# Side-chain substitutions in a minibinder against a MIP18 family-like protein

The target is a bacterial MIP18 family-like domain-containing protein.

Target sequence: MVTEAEVRAVLDHVFHPSFGMSLTALEMVHAVRVSSSSIEVDLVMNCPGCPGAEGALALARRMLHALIGEGAVRLMVLPLVWRPPWE

Starting minibinder sequence: SFLLRAIRRHIAKVAISNYSEKELKYVIRISEGGIRYYERKGDHEKAEMARDMYEVAREEYERRFENQ

Here is the predicted structure of the unmutated complex.
């Protein structure tokens, strides 16, 4: 069974194309929920004036599908404003 | 390695090729913060990745908006 730690480890290899930092380092991973048949990830990625993250989302989806195999992967970008955690 | 860094820098250049001045400034600010973040954690590989992004964005910004 896939664990939350494994999901977060995978997402730490998914880099935001605009920032050179992983989704986990940017603290964009708001919540992870796993079951035997699904991975759900809530993301906070909206920021005023910053470029989109479509490539990172596509890569994240592919890597999580590889992790779970036949299960479902759901990524949800929450309607919340992201702010860099070091500010 | 030299080849890995060259590939990362090329990908970064493609990613920012159509960014506005405001977007480039934001990329520079965030990636600079990322360098400091990873250096404090002792993660030199990720600091190098953030530095590559910073340098590419800084170079593009200077080329487009700070001609001297």
């Amino acid at each position: 069974m896939v664990t939350e730690a494994e999901v977060r480890a995978v997402l730490d290899h998914v880099f935001h194309p605009s920032f050179g930092m992983s989704l986990t380092a940017l603290e964009m991973v708001h919540a992870v929920r796993v079951s035997s048949s699904s991975i759900e990830v809530d993301l906070v990625m909206n920021c005023p004036g910053c470029p989109g993250a479509e490539g990172a989302l596509a890569l994240a989806r592919r890597m999580l599908h590889a992790l779970i195999g036949e299960g479902a992967v759901r990524l949800m970008v929450l309607p919340l404003v992201w702010r860099p955690p070091w500010e | 390695s030299f080849l890995l860094r060259a590939i990362r820098r090329h990908i970064a250049k493609v990613a920012i090729s159509n960014y506005s001045e405001k977007e480039l400034k934001y990329v520079i600010r965030i990636s600079e913060g990322g360098i400091r973040y990873y250096e404090r954690k002792g993660d030199h590989e990720k600091a190098e990745m953030a530095r590559d992004m910073y340098e590419v964005a800084r170079e593009e910004y200077e080329r487009r908006f700070e001609n001297q």

All structures, and all verdicts on whether a substitution strengthens, weakens or preserves binding, are computed rather than measured.

Step 1. With Tyr19→Phe, in the loop after its first helix, the binder is predicted to underperform the starting design, which remains the baseline. The tyrosine hydrogen-bonds to target Ser18 and rests against both that serine and target Pro51. Phenylalanine keeps the ring but lacks the hydroxyl. The variant cannot be placed reliably on the target, so the cause of the loss is uncertain.

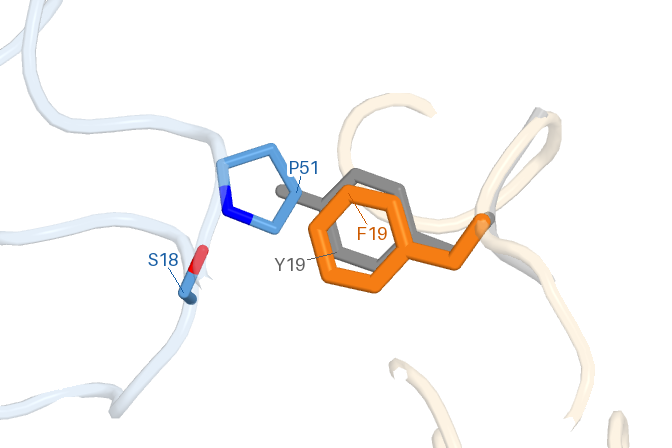
Binder Tyr19→Phe beside target Ser18 and Pro51, with the old side chain gray, the new one orange and target residues blue. Here and below, any dashes link polar atoms that lie close in one sampled model; the text follows the consensus of the predictions, so the two can differ.

Step 2. The predicted effect of Ile30→Leu, in the binder's second helix, is a reduction in binding. Isoleucine sits against a hydrophobic cluster formed by target Phe19, Pro84 and Trp86, whereas the leucine variant has no dependable bound structure. The two side chains differ only in branching, which suggests that shape matters here as well as hydrophobicity. Ile30 stays.

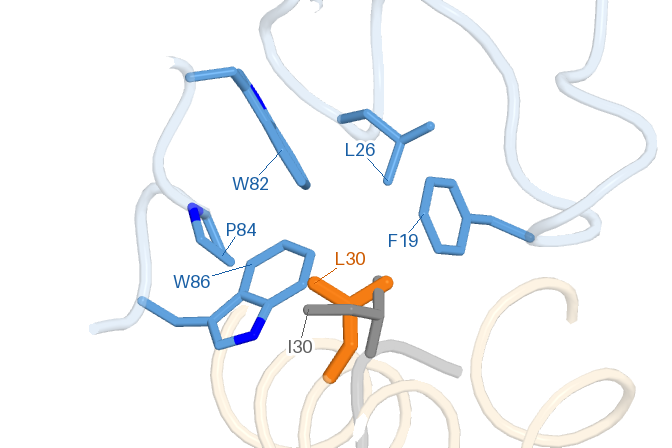
Binder Ile30→Leu with target Phe19, Trp82, Pro84 and Trp86.

Step 3. With Ile30→Met at the same binder position, affinity is expected to decrease. Again the model settles on no clear binding arrangement. A flexible, unbranched methionine may fit the target's aromatic and proline rings less well than the compact isoleucine, and the baseline is unchanged.

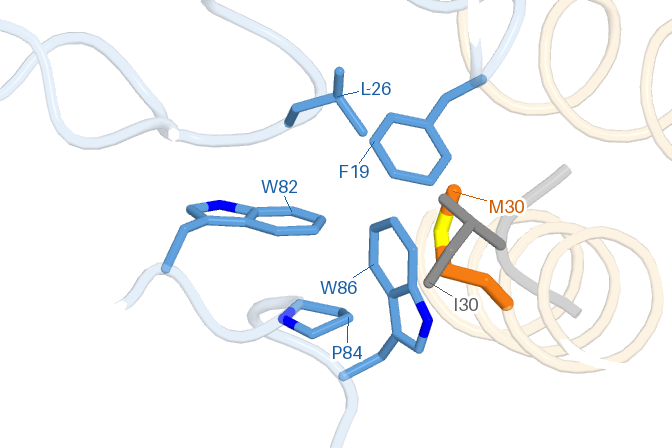
Binder Ile30→Met with target Phe19, Trp82, Pro84 and Trp86.

Step 4. Carrying Met53→Ser in its third helix, the binder is predicted to outperform the baseline. Methionine lies across the target loop at Ser18, Phe19 and Gly20. Serine still touches target Phe19 and adds a hydrogen bond to its backbone. A short hydroxyl side chain plausibly suits a loop whose peptide groups are available for bonding. Ser53 joins the baseline.

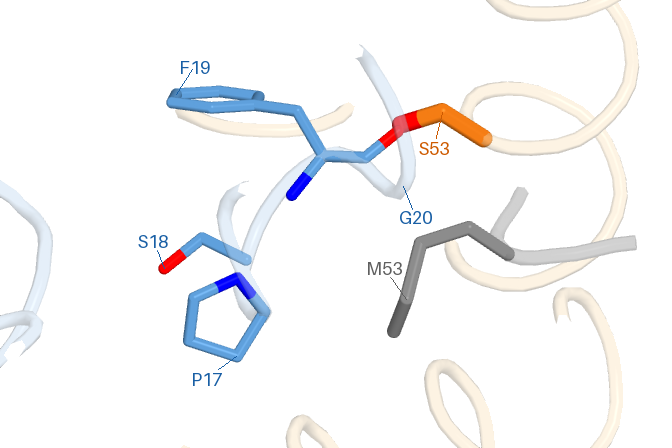
Binder Met53→Ser with target Pro17, Ser18, Phe19 and Gly20.

Step 5. The computed effect of Tyr38→Thr, in the binder's second helix, is roughly neutral. Tyrosine contacts target Met21 and Ala25 and hydrogen-bonds to the latter's backbone, while the shorter threonine only grazes Met21. The tyrosine's interactions therefore seem to contribute little net benefit in this design. The substitution is not adopted.

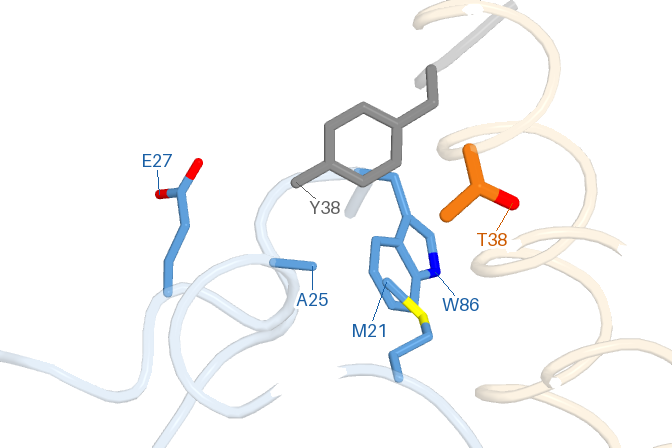
Binder Tyr38→Thr with target Met21, Ala25, Glu27 and Trp86.

Step 6. With Gly33→Ile, also in the binder's second helix, affinity is expected to fall sharply. Glycine makes only glancing contact with target Trp86, and the variant yields no trustworthy complex. The likely explanation is steric: the absence of a side chain leaves room for the target's indole ring, which isoleucine would crowd. Gly33 is retained.

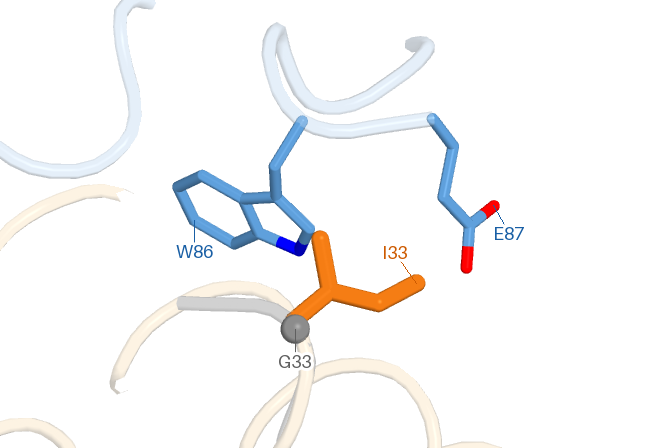
Binder Gly33→Ile, laid onto the earlier design's pose, with target Trp86 and Glu87.

Step 7. With Tyr26→Ser in its second helix, the binder is predicted to perform much like the baseline. The tyrosine lies against target Phe19, Cys47, Pro48 and Cys50. Serine keeps only Cys50 from that set, but hydrogen-bonds to the backbone of target Gly49. The polar gain may offset the lost packing. The baseline keeps Tyr26.

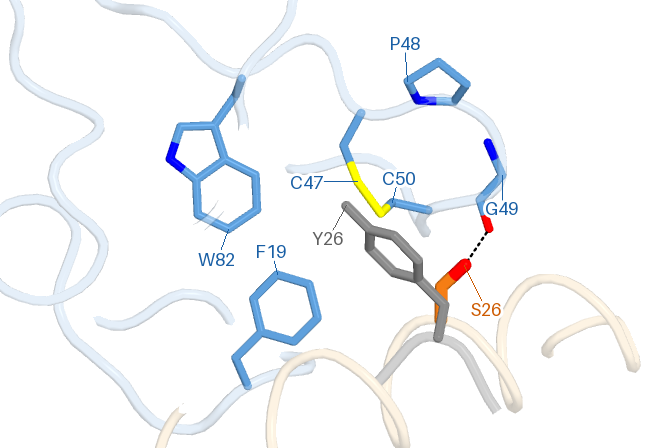
Binder Tyr26→Ser with target Phe19, Cys47, Pro48, Gly49 and Cys50.

Step 8. The predicted effect of Tyr19→Phe, now made in the binder that carries Ser53, is an improvement. The loop residue gives up its hydrogen bond to target Ser18 but keeps its ring against Ser18 and Pro51. Elsewhere, binder Ile30, Tyr38 and Ser53 gain contacts with target Glu87, Trp86 and Met21, respectively. The same substitution is unfavorable in step 1, so its value appears to depend on binder position 53, perhaps because serine there seats the target loop differently. Binder Phe19 is carried forward.

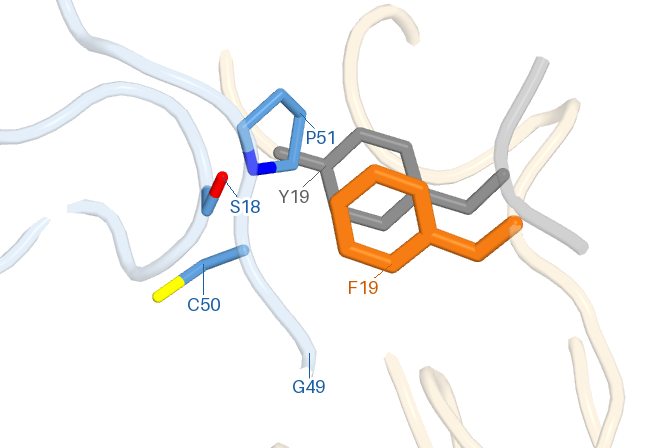
Binder Tyr19→Phe with target Ser18, Gly49, Cys50 and Pro51.

Step 9. With Arg9→Lys, in the binder's first helix, affinity is expected to increase. Neither side chain keeps a consistent contact with the target, and both are positively charged, so the contacts do not explain the gain. Lys9 enters the baseline.

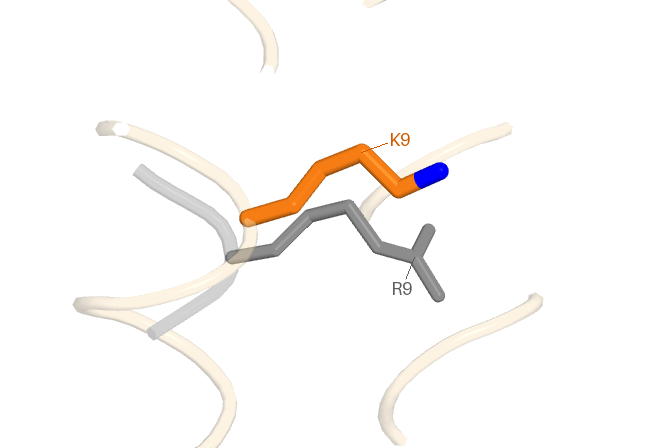
Binder Arg9→Lys, with no target residue close enough to be drawn.

Step 10. Given Gly33→Met in its second helix, the binder is predicted to fall far short of the baseline. Where glycine just brushes target Trp86, methionine leaves the complex without a reliable arrangement. A flexible side chain thus fares badly, as the branched one does, which points to a lack of space. Glycine stays.

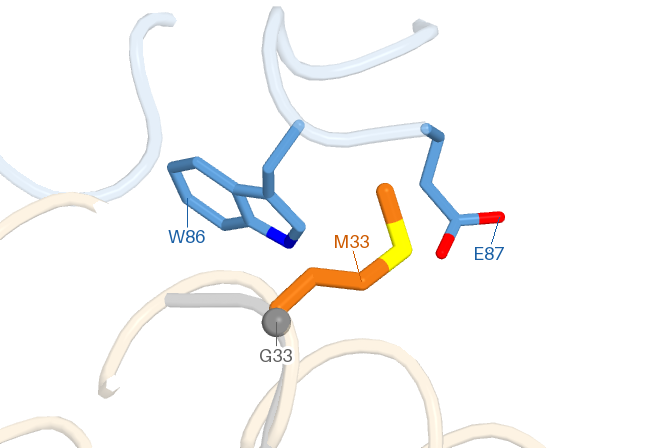
Binder Gly33→Met, laid onto the earlier design's pose, with target Trp86 and Glu87.

Step 11. The modelled effect of Lys46→Tyr, in the binder's third helix, is weaker binding. Lysine leans on target Thr24 and Ala25. Tyrosine hydrogen-bonds to target Asp12 and Thr24 and touches Asp12 and Ala25. Meanwhile, binder Ile30 loses target Glu87, and binder Ser53 exchanges target Met21 for target Phe19. The new hydrogen bonds may not repay the cost of stripping water from their polar groups. The substitution is set aside.

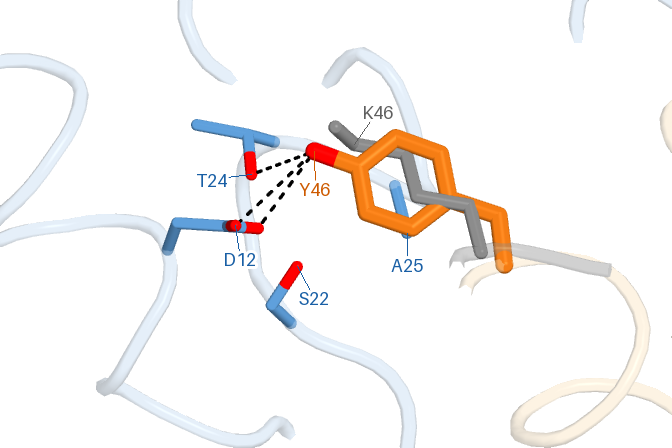
Binder Lys46→Tyr with target Asp12, Ser22, Thr24 and Ala25.

Step 12. With Ala50→Phe, one turn further along the binder's third helix, affinity is expected to stay about the same. Alanine touches only target Met21, while phenylalanine also reaches target Leu26 and Trp86. Other contacts rearrange: binder Val27 gains target Ser18, for example, and binder Tyr38 loses target Ala25, whose backbone bonds to binder Lys46 instead. Gains and losses may cancel, and Ala50 remains.

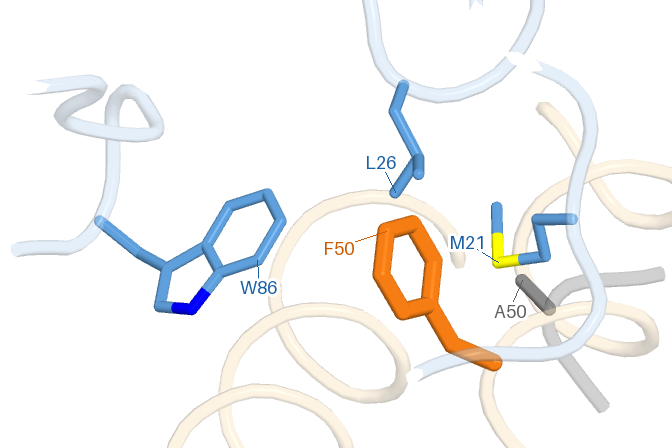
Binder Ala50→Phe with target Met21, Leu26 and Trp86.

Step 13. With Lys46→Val in its third helix, the binder is predicted to outperform the baseline. The contact moves from target Thr24 and Ala25 to target Met21, whose nonpolar side chain is a plausible partner for a small aliphatic group. Binder Phe19, Tyr26 and Tyr38 gain target Gly49, Phe19 and Met21, respectively, although binder Phe19, Glu23 and Ile30 lose target Ser18, Gly49 and Glu87. Compact hydrophobic packing seems to serve better here than the reach of lysine or tyrosine. Val46 joins the baseline.

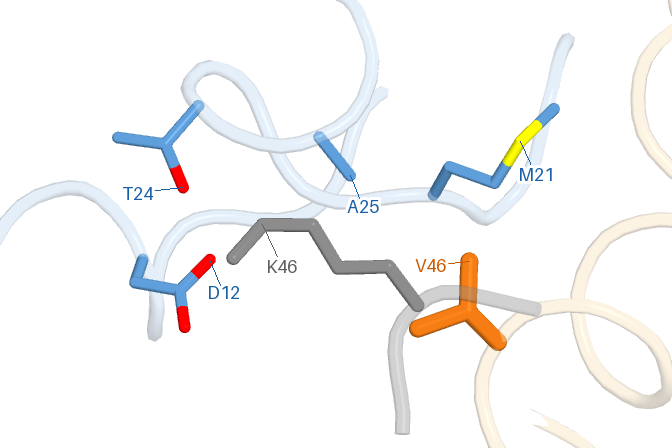
Binder Lys46→Val with target Asp12, Met21, Thr24 and Ala25.

Step 14. The predicted effect of Ala50→Met, in the binder's third helix, is a large reduction in binding. Methionine keeps alanine's contact with target Met21 and adds target Trp86. Binder Tyr38 shifts its packing from target Ala25 to Trp86, and binder Ser53 loses a hydrogen bond to the backbone of target Ser18. Because phenylalanine is tolerated in an earlier baseline, size alone is an unlikely cause, and the disturbance of Ser53 may matter more. Ala50 is kept.

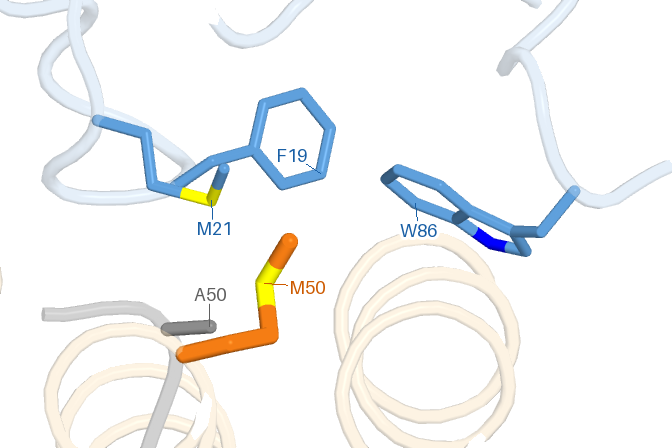
Binder Ala50→Met with target Phe19, Met21 and Trp86.

Step 15. With Ser53→Met, which restores the starting residue in the binder's third helix, affinity is expected to drop steeply. In this baseline, serine hydrogen-bonds to the backbone of target Ser18, Phe19 and Gly20, and methionine merely lies against them. The binder also shifts on the target, its Ile11 losing target Pro17 and its Phe19 and Tyr26 losing target Gly49. Together with step 4, this suggests that the serine anchors the binding geometry. It is retained.

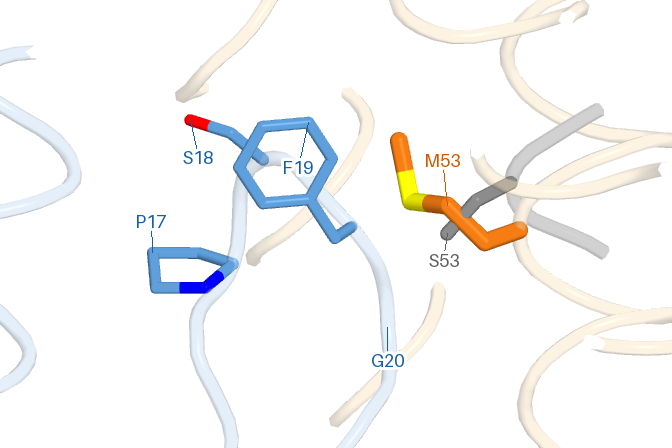
Binder Ser53→Met with target Pro17, Ser18, Phe19 and Gly20.

Step 16. Carrying Tyr26→Trp in its second helix, the binder is predicted to underperform the baseline by a wide margin. Tyrosine contacts target Phe19, Cys47, Pro48 and Gly49. Tryptophan rests on target Cys47 and Cys50 and hydrogen-bonds to the Pro48 backbone, leaving Phe19 and Gly49 behind. Binder Ile11 and Phe19 also lose target Pro17 and Gly49. The larger ring probably fits less well between the two target loops, and Tyr26 stays.

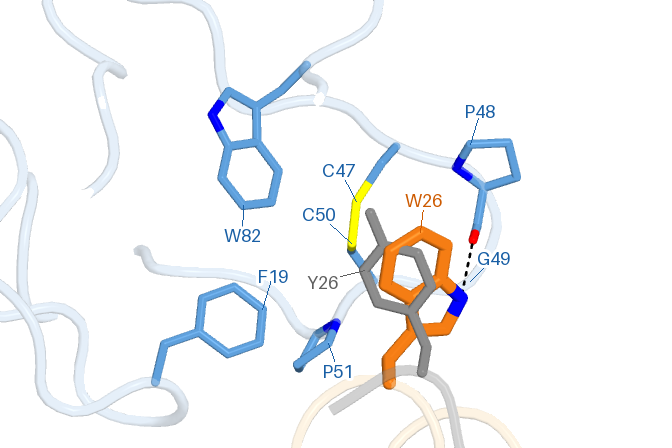
Binder Tyr26→Trp with target Phe19, Cys47, Pro48, Gly49 and Cys50.

Step 17. The computed effect of Tyr26→Lys, at the same binder position, is a reduction in binding. Lysine replaces the ring's broad packing with a contact to target Cys50 and a hydrogen bond to the target Pro48 backbone. Binder Ile11 and Phe19 lose the same contacts as with tryptophan. Unlike serine's bond to target Gly49 in an earlier baseline, this backbone bond apparently does not make up for the losses. The baseline is unchanged.

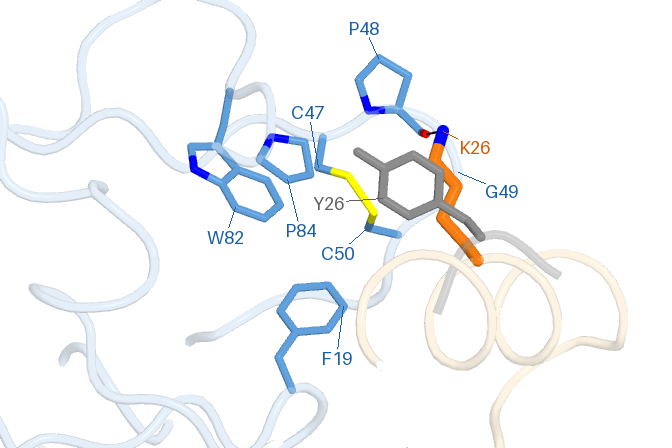
Binder Tyr26→Lys with target Phe19, Cys47, Pro48, Gly49 and Cys50.

Step 18. With Ile30→Met in the second helix of the current binder, affinity is expected to decrease greatly. Methionine preserves the contacts with target Phe19, Pro84 and Trp86, along with the hydrogen bond from its own backbone to Trp86, but trades target Trp82 for Glu87. Exchanging an aromatic neighbor for a charged one suggests that it fills the hydrophobic cluster less well, consistent with steps 2 and 3. Ile30 is retained.

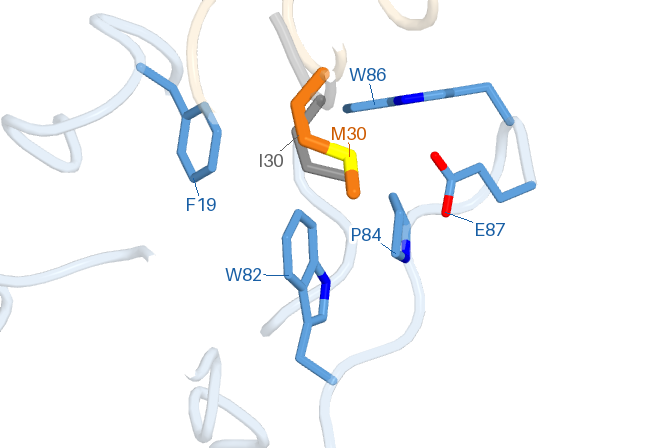
Binder Ile30→Met with target Phe19, Trp82, Pro84, Trp86 and Glu87.

The best design overall is the baseline reached in step 13, carrying Arg9→Lys + Tyr19→Phe + Lys46→Val + Met53→Ser. It is predicted to bind far better than the starting design, and its interface is modelled with confidence.

Final sequence: SFLLRAIRKHIAKVAISNFSEKELKYVIRISEGGIRYYERKGDHEVAEMARDSYEVAREEYERRFENQ

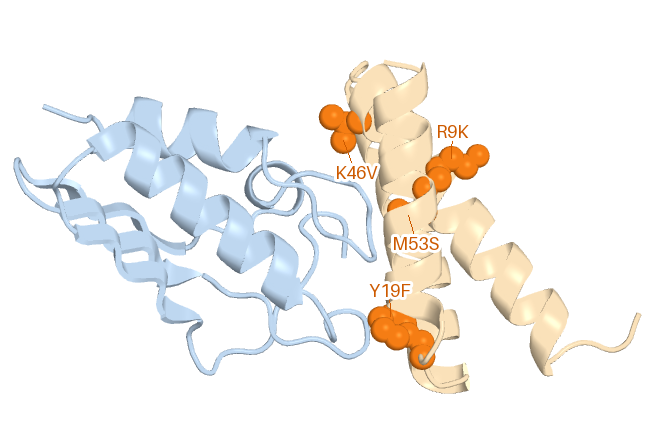
The whole final complex, with the target pale blue, the binder pale orange and the side chains that differ from the start as orange spheres.

Against this largely loop-built site, the predictions favor closely fitted nonpolar side chains around a small polar anchor. The anchor is binder Ser53, which bonds to the target backbone from Ser18 to Gly20. Binder position 30 favors isoleucine against target Phe19, Trp82, Pro84 and Trp86, with glycine at position 33 apparently leaving room for Trp86. Small hydrophobic residues, valine at binder position 46 and alanine at 50, suit target Met21. Binder Tyr26 spans target Phe19 and the loop around Pro48, although serine does about as well in an earlier baseline. At binder position 19, phenylalanine against target Pro51 is favored once Ser53 is present. Binder Lys9 is favored for no evident interfacial reason, and position 38 tolerates threonine.

The predictions disfavor leucine or methionine at binder position 30, bulk at 33, methionine at 50 or 53, tryptophan or lysine at 26, and tyrosine at 46. They do not reliably reward extra contacts or hydrogen bonds, particularly when existing ones are displaced, and a substitution disfavored in one baseline can become favorable after another position changes.